# A nanobody at the surface of a DUF3617 protein

The target is a DUF3617 family protein from Methyloceanibacter, possibly a single domain of it, and the binder is a 118-residue nanobody, numbered sequentially. Every structure and binding outcome here is a prediction, with no laboratory measurement behind it.

Target sequence: MRHLLFGAALCTALLSAAPLHAAIDAVPSRKPGYWEITTVAPVSGMTKIKVCIGEDDDIVRPEGGDCTEPKLTPLNEGVIVDVVCTTKEGKQTISTTFTGDFDTRYHAILKTTFDPPLGAISHMGVNIDGKYLGPDCP

Starting design: QVKLEESGGGLVQAGGSLRLSCAASGRTFSINSMGWFRQTPGKERELVAAIKTRDGSTHYADSVKGRFTISRDNAKSTVYLQMNSLKPEDTAVYYCAAAFWRLIFLYWGPGTQVTVSS

Co-folded model of the target and the binder:
Amino acid sequence: MRHLLFGAALCTALLSAAPLHAAIDAVPSRKPGYWEITTVAPVSGMTKIKVCIGEDDDIVRPEGGDCTEPKLTPLNEGVIVDVVCTTKEGKQTISTTFTGDFDTRYHAILKTTFDPPLGAISHMGVNIDGKYLGPDCP
Amino acid sequence: QVKLEESGGGLVQAGGSLRLSCAASGRTFSINSMGWFRQTPGKERELVAAIKTRDGSTHYADSVKGRFTISRDNAKSTVYLQMNSLKPEDTAVYYCAAAFWRLIFLYWGPGTQVTVSS
């Protein structure tokens, strides 16, 4: 009987032999609630914000431009999500490496490539850390 | 790459109204959302309102729902925050911001002060 209860609880640990597939096969989605987002980029330095994330979160799909469907590449402890967008100013390739847990704390490294370059800039990198604060938004 | 510039801040009595404007210039492609944040000394920036570029859908902090309205004029690359029924607790520096994807804001304006006197 304890083994059947652990079998039912295997959705978190040993169903992970099978069910960590949702994080690998799908675009990441943050748990609804209040989040602290820390962003580090060369042009803006470190910025911390608090934001309310809703039920229909889509963290990777940009708006604007004509963009490809996200391409997911699994890693041992994460996923790479690639999107290519075409705009009036050219092609932008957006590659984001996600790690961590979208219910509690995640990390993302976003690399975007501009072709042609935007002035002197052909690449831009951003580090992002998201921390869940709780279900209630003020 | 992207330059944001706020205007419209100032001093107003409680119950009054202000309209903030944010002009975006430069390389604005791939911006997913634009929004307004506010900050008081000693606290982190708090999202007040946001608007998605493509479909115009909006999001508001609970503390401002029904009083504040965000809107966008895509022809002018300008975002507005209409602030009505202002309260002393709305006193803050208000920042315009732009995000590449949902709520990951990379570009910020220098901020504009809003002071609501009781």
């Amino acid at each position: 009987m304890r083994h059947l209860l652990f079998g039912a609880a295997l959705c978190t640990a040993l169903l992970s032999a099978a069910p960590l597939h949702a994080a690998i096969d799908a675009v990441p989605s943050r748990k609804p609630g209040y989040w602290e987002i820390t962003t580090v980029a060369p042009v803006s330095g470190m910025t911390k914000i608090k934001v309310c994330i809703g039920e229909d979160d889509d963290i990777v799909r940009p708006e604007g431009g004509d963009c490809t469907e996200p391409k997911l590449t699994p890693l041992n402890e994460g996923v790479i999500v690639d999107v290519v967008c075409t705009t009036k100013e050219g092609k932008q390739t957006i590659s984001t490496t996600f790690t961590g847990d979208f219910d509690t704390r995640y990390h993302a490294i976003l690399k975007t490539t501009f072709d042609p370059p935007l002035g002197a800039i052909s690449h831009m990198g951003v580090n992002i850390d998201g921390k869940y604060l709780g279900p209630d938004c003020p | 790459q992207v330059k944001l510039e706020e205007s419209g801040g100032g001093l107003v009595q409680a119950g009054g109204s202000l309209r903030l404007s944010c002009a975006a210039s430069g390389r604005t492609f791939s911006i997913n959302s634009m929004g307004w944040f506010r900050q008081t000394p000693g606290k982190e920036r708090e999202l007040v309102a946001a608007i998605k570029t493509r479909d115009g859908s909006t999001h508001y902090a609970d503390s401002v729902k029904g009083r504040f309205t965000i809107s966008r004029d895509n022809a002018k690359s300008t975002v507005y925050l209409q602030m009505n029924s202002l309260k002393p607790e709305d006193t803050a520096v208000y920042y315009c911001a732009a995000a590449f994807w949902r709520l990951i804001f990379l570009y910020w304006g220098p901020g504009t002060q809003v002071t609501v006197s009781s």

The starting design rests CDR3 on the target's hydrophobic strands: Phe100 meets Met124, Trp101 meets Leu110, Ile104 meets Ile128 and Leu106 meets Val126. In CDR1, Phe29 lies against target Phe114 and Leu118. Binder Asn32, Lys52 and Arg54 gather around Glu63 in an acidic target loop, while framework Arg45 and Leu47 make backbone hydrogen bonds with target Lys50.

Each candidate is built from the best design so far, the parent sequence, and compared with it. Substitutions are always in the binder and carry forward only when the candidate comes out ahead.

## CDR3 and the target's strands

Is L106T an improvement over the parent sequence?

Prediction: No, it is a large step backward. Binder Leu106 packs against target Val126, whereas the threonine candidate has no reliable pose. A shorter side chain bearing a hydroxyl probably covers this nonpolar surface poorly.

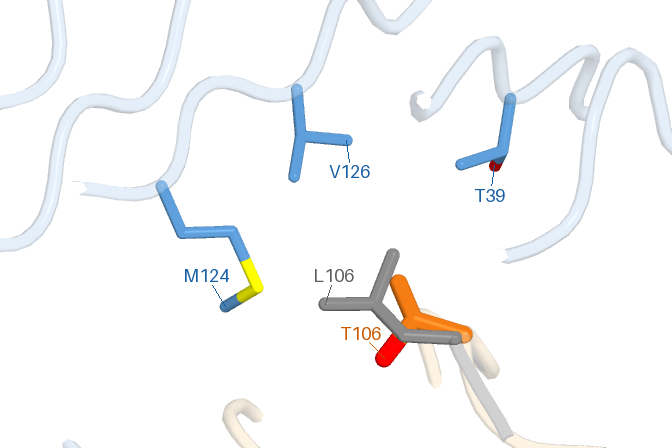
L106T laid onto the earlier design's pose, with the old side chain gray, the new one orange and target Thr39, Met124 and Val126 blue. In every panel, a dashed line is a polar contact in that particular model; a bond that most other predictions lack is treated as absent in the text.

Does F29D+F100P+R102Y bind more tightly than the parent sequence?

Prediction: No, less tightly. The model cannot place this candidate with confidence. It gives up the rings that meet target Phe114, Leu118 and Met124, along with the arginine's hydrogen bond to the backbone of target Asp56. Proline may also distort CDR3, but no single substitution can be blamed.

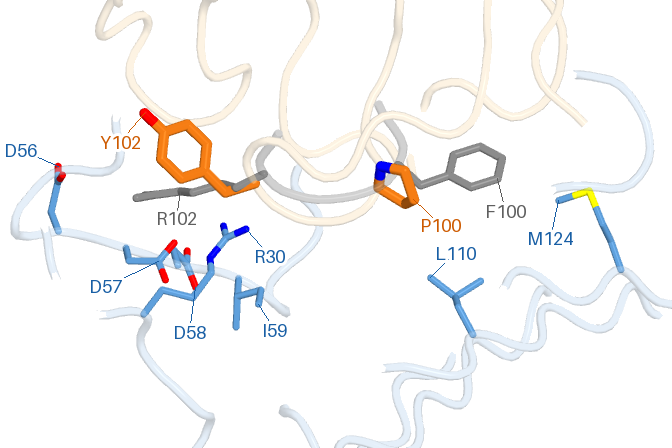
R102Y and F100P near target Arg30, Asp56 to Ile59, Leu110 and Met124.

How would you describe the impact of L106F on binding?

Prediction: Negative, most likely. The ring meets target Met124 where leucine meets Val126, and the pose shifts. Binder Ile104 takes up Val126, but hydrogen bonds from binder Ser30 to Gln92 and Arg45 to Lys50 disappear. Shape seems to matter here as well as hydrophobicity.

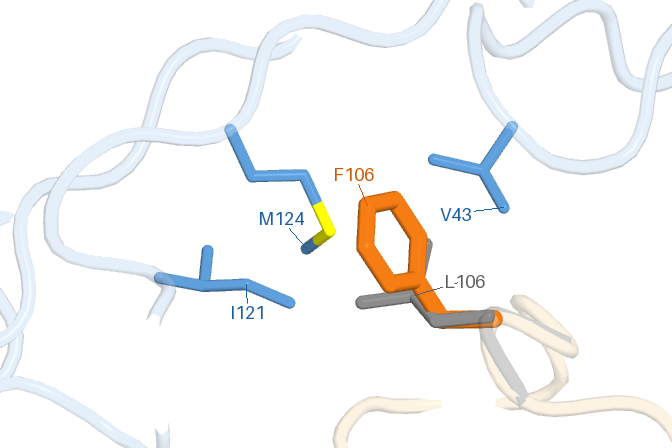
L106F, with the old binder laid onto the new pose, near target Val43, Ile121 and Met124.

Is binding preserved with I104L?

Prediction: Yes, essentially preserved. Leucine packs against target Ile128 just as isoleucine does, although binder Ser30 loses its hydrogen bond to Gln92. This site appears to accept either branching pattern, and the parent sequence stays.

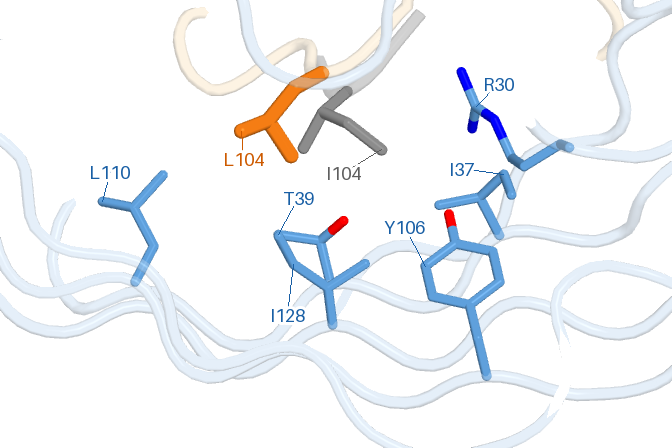
I104L among target Ile37, Thr39, Leu110 and Ile128.

What is your call on F105E: keep, cut or indifferent?

Prediction: Cut; binding worsens sharply. Binder Phe105 only grazes target Ile49, yet with glutamate no dependable pose emerges. That light contact does not explain the drop. Perhaps charge is costly beside these nonpolar strands, or the ring supports the shape of CDR3.

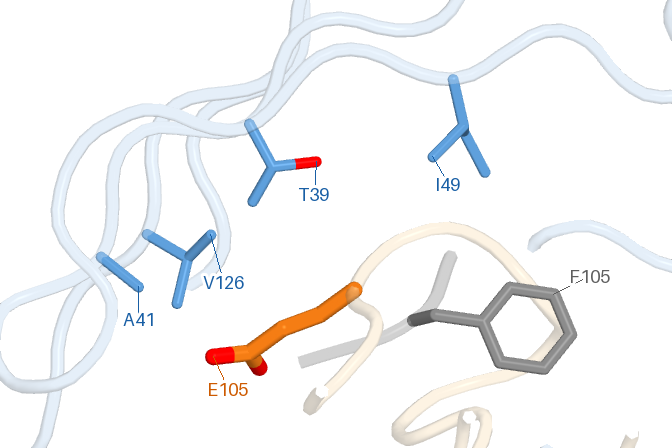
F105E near target Thr39, Ala41, Ile49 and Val126.

## CDR1 and the neighbouring loops

Does N32Y+R54H+R102A damage binding?

Prediction: It doesn't; binding is stable, and the parent sequence stays. Binder Tyr32 keeps target Glu63 and adds Pro62. His54 also keeps Glu63, trading arginine's hydrogen bond to the Gly65 backbone for contact with Gly64. Ala102 leaves the target's aspartates for Ile59. New packing may offset the lost polar contacts.

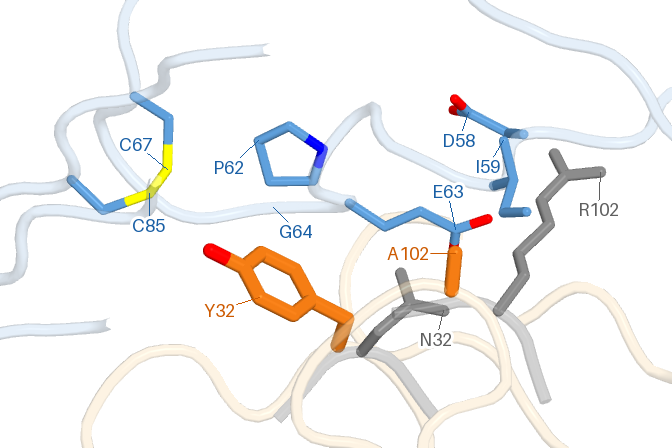
R102A and N32Y near target Asp58, Ile59, Pro62, Glu63 and Gly64.

Is F29S+W101N an improvement over the parent sequence?

Prediction: No, it is a step backward. The original rings cover target Phe114 and Leu118 from position 29, and Leu110 from position 101. With small polar side chains at both, the pose becomes uncertain. Lost hydrophobic burial is a plausible cause, though the two effects cannot be separated.

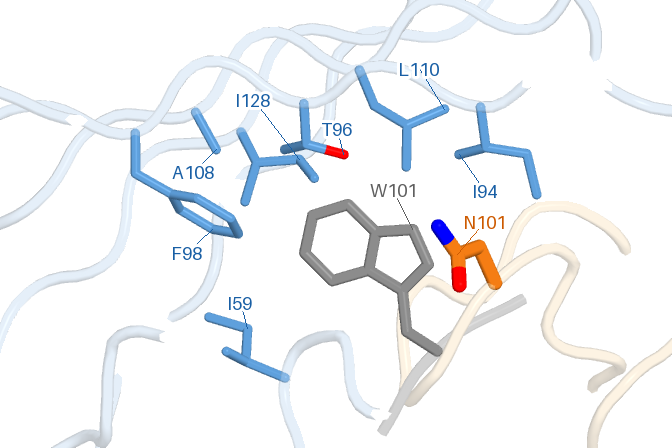
W101N near target Ile59, Ile94, Phe98 and Leu110.

Does S30F+W101Y bind more tightly than the parent sequence?

Prediction: Yes, more tightly, and it becomes the parent sequence. Binder Phe30 exchanges serine's hydrogen bond to target Gln92 for packing against Lys91, Gln92, Phe114 and Leu118, taking the last two over from binder Phe29. Tyr101 retains target Leu110 and adds Pro62, Val83 and Ile94. Both rings seem well suited to these largely nonpolar patches, and either could drive the gain.

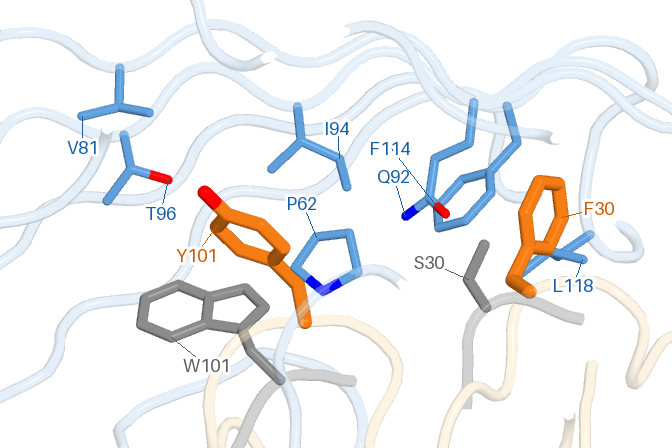
W101Y and S30F near target Pro62, Gln92, Ile94, Phe114 and Leu118.

How would you describe the impact of F29S alone on binding?

Prediction: Positive, most likely, so it carries forward. In this parent sequence, binder Phe29 lies against target Glu89. Serine keeps that contact and adds a hydrogen bond, a natural match for an acidic partner. The same substitution appears in an earlier, unfavorable pair, but Phe30 now covers the hydrophobic patch, which probably frees position 29 for a polar role.

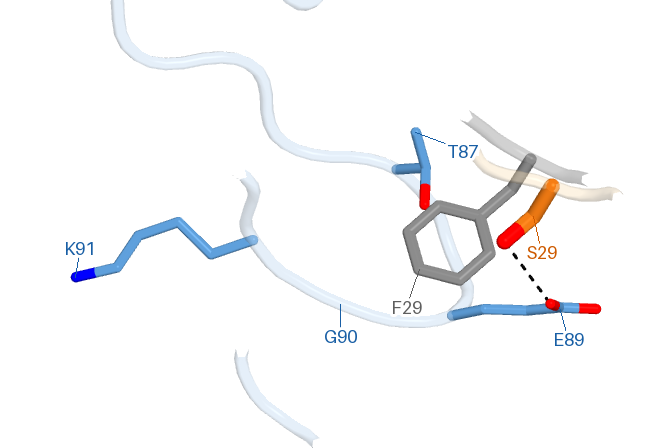
F29S beside target Thr87, Glu89, Gly90 and Lys91.

Is binding preserved with S29D+F100W?

Prediction: No, it is reduced. Binder Asp29 hydrogen-bonds to target Thr87 instead of Glu89 and brings a negative charge close to that glutamate. Position 100 leaves target Phe114 and Leu118 for Gln92, Thr112 and Met124, and the framework's backbone bonds to Lys50 vanish. Repulsion, the larger ring or both could be responsible.

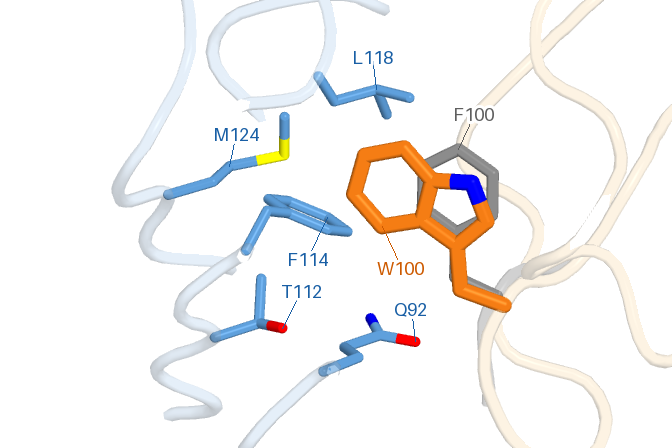
F100W among target Gln92, Thr112, Phe114, Leu118 and Met124.

What is your call on R54G: keep, cut or indifferent?

Prediction: Cut; binding worsens. Binder Arg54 packs against target Gly64 and hydrogen-bonds to its backbone, while glycine holds no lasting contact. Since histidine is tolerated in an earlier combination, the need may be for a side chain that reaches this loop, not necessarily a charged one.

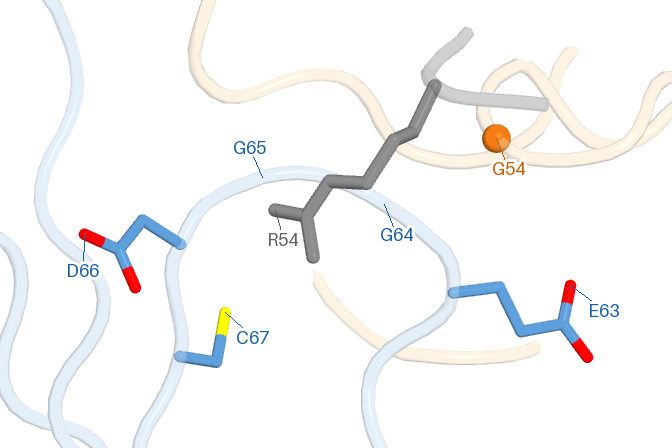
R54G beside the target loop from Glu63 to Cys67.

## The hydrophobic face and its rim

Does I104L+L106F damage binding?

Prediction: It does; binding suffers. Binder Leu104 moves from target Ile128 to Thr39 and Leu110, while Phe106 keeps Met124 and Val126. Binder Arg27 loses its salt bridge to Glu89, and the backbone bonds to Lys50 go too. The earlier single substitutions point toward Phe106, although they come from a different parent sequence.

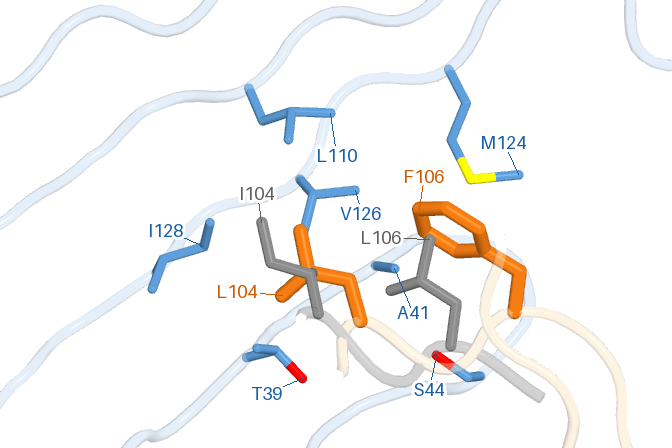
L106F and I104L near target Thr39, Leu110, Met124, Val126 and Ile128.

Is N32W+I104V an improvement over the parent sequence?

Prediction: No, it is on par and is not carried forward. Binder Trp32 gives up asparagine's hydrogen bond to target Glu63, bonds to Gln92 instead and packs against Cys67 and Cys85. The shorter Val104 merely brushes target Leu110, Val126 and Ile128. A gain at one site may cancel a loss at the other.

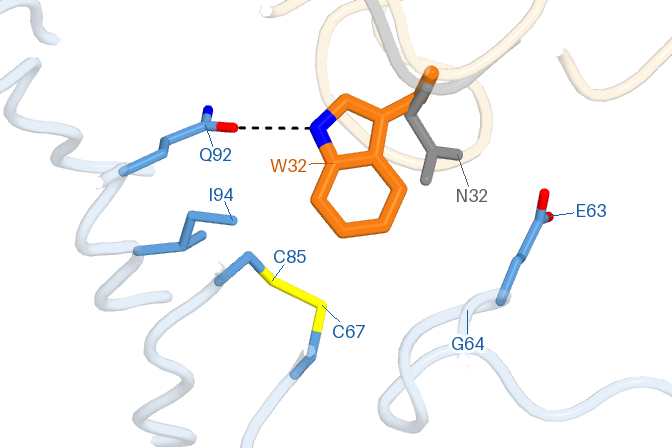
N32W near target Glu63, Cys67, Cys85 and Gln92.

Does Y107M bind more tightly than the parent sequence?

Prediction: Yes, more tightly, making it the new parent sequence. Tyrosine meets target Val43, whereas the flexible methionine reaches Ile121. Binder Val2 and Arg27 gain packing against target Leu118 and Pro116, respectively. A closer fit to this nonpolar loop seems to outweigh losing the Arg27 salt bridge and the backbone bonds to target Lys50, so those bonds appear dispensable.

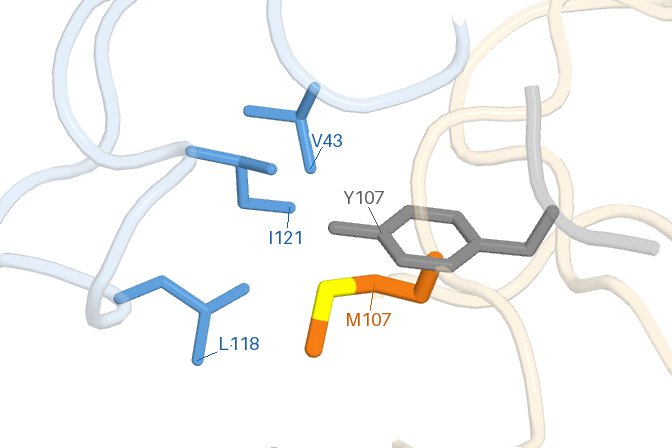
Y107M near target Val43, Leu118 and Ile121.

## CDR2, CDR3 and the acidic loop

How would you describe the impact of D55R+S57I+R102D on binding?

Prediction: Positive, most likely, and all three carry forward. Binder positions 55 and 57 previously have no steady partner. Now Arg55 forms a salt bridge with target Glu63 and hydrogen-bonds to the backbone of Asp56, against which binder Ile57 packs.

At position 102, arginine bridges to target Glu63 and bonds to the loop's backbone, but sits near the positive target Arg30. Aspartate gives up those bonds and pairs with Arg30, though it lies close to target Asp57. The charges seem better matched overall, but no substitution earns the credit alone.

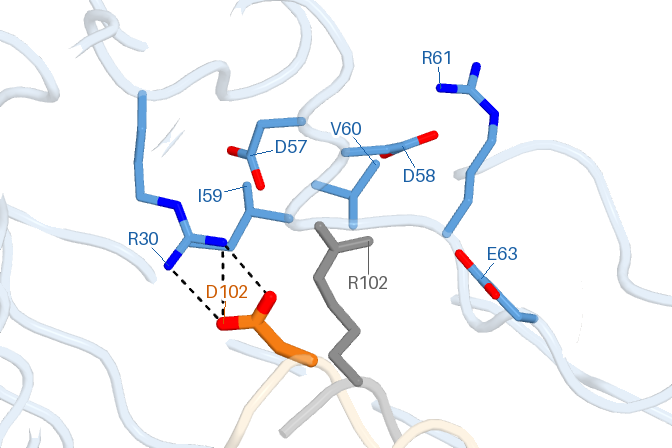
R102D near target Arg30, Asp57 to Arg61, and Glu63.

Is binding preserved with R55N+F105T?

Prediction: No, it is greatly reduced. Binder Asn55 still touches target Glu63 but loses arginine's salt bridge and hydrogen bonds. Thr105 packs against target Ser44, which phenylalanine only skims. The lost charge pair is one likely cause, yet both polar replacements of Phe105 accompany large drops, so the missing ring may also matter.

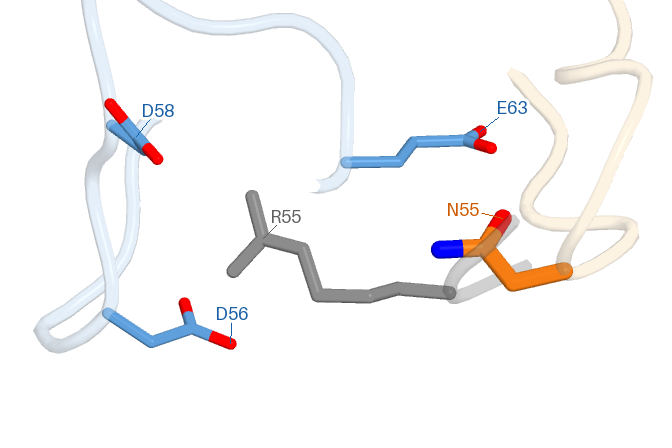
R55N near target Asp56, Asp58 and Glu63.

## The whole interface

The best design carries F29S+S30F+D55R+S57I+W101Y+R102D+Y107M. It has a confidently modelled interface and is predicted to bind far better than the starting design.

Final design: QVKLEESGGGLVQAGGSLRLSCAASGRTSFINSMGWFRQTPGKERELVAAIKTRRGITHYADSVKGRFTISRDNAKSTVYLQMNSLKPEDTAVYYCAAAFYDLIFLMWGPGTQVTVSS

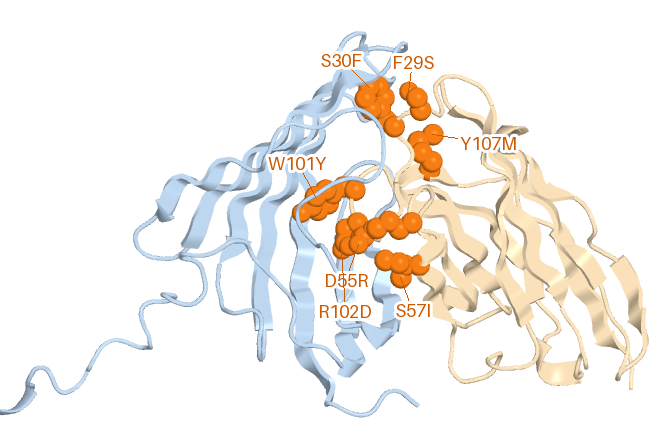
The final complex, with the target pale blue, the binder pale orange and side chains that differ from the start as orange spheres.

What does this target want from a binder? The predictions favor hydrophobic coverage of its strands and the loop around Leu118. Aromatic rings at binder positions 30 and 100 meet target Phe114, and tyrosine at 101 meets Ile94 and Leu110. Aliphatic side chains suit the rest: isoleucine or leucine at 104 by target Ile128, leucine at 106 by Met124 and Val126, and methionine at 107 by Ile121. Binder Phe105 is worth retaining despite its sparse contacts.

Around that core, the predictions favor matched polar partners: a serine at binder position 29 for target Glu89 and a side chain at 54 that reaches the Glu63 loop. As a group, they also favor Arg55 for target Glu63, Ile57 against target Asp56 and Asp102 for target Arg30. They disfavor glutamate at binder position 105, threonine or phenylalanine at 106 and glycine at 54. On the weaker evidence of combined substitutions, they also argue against an acid at 29, proline or tryptophan at 100, asparagine at 55 or 101, and threonine at 105.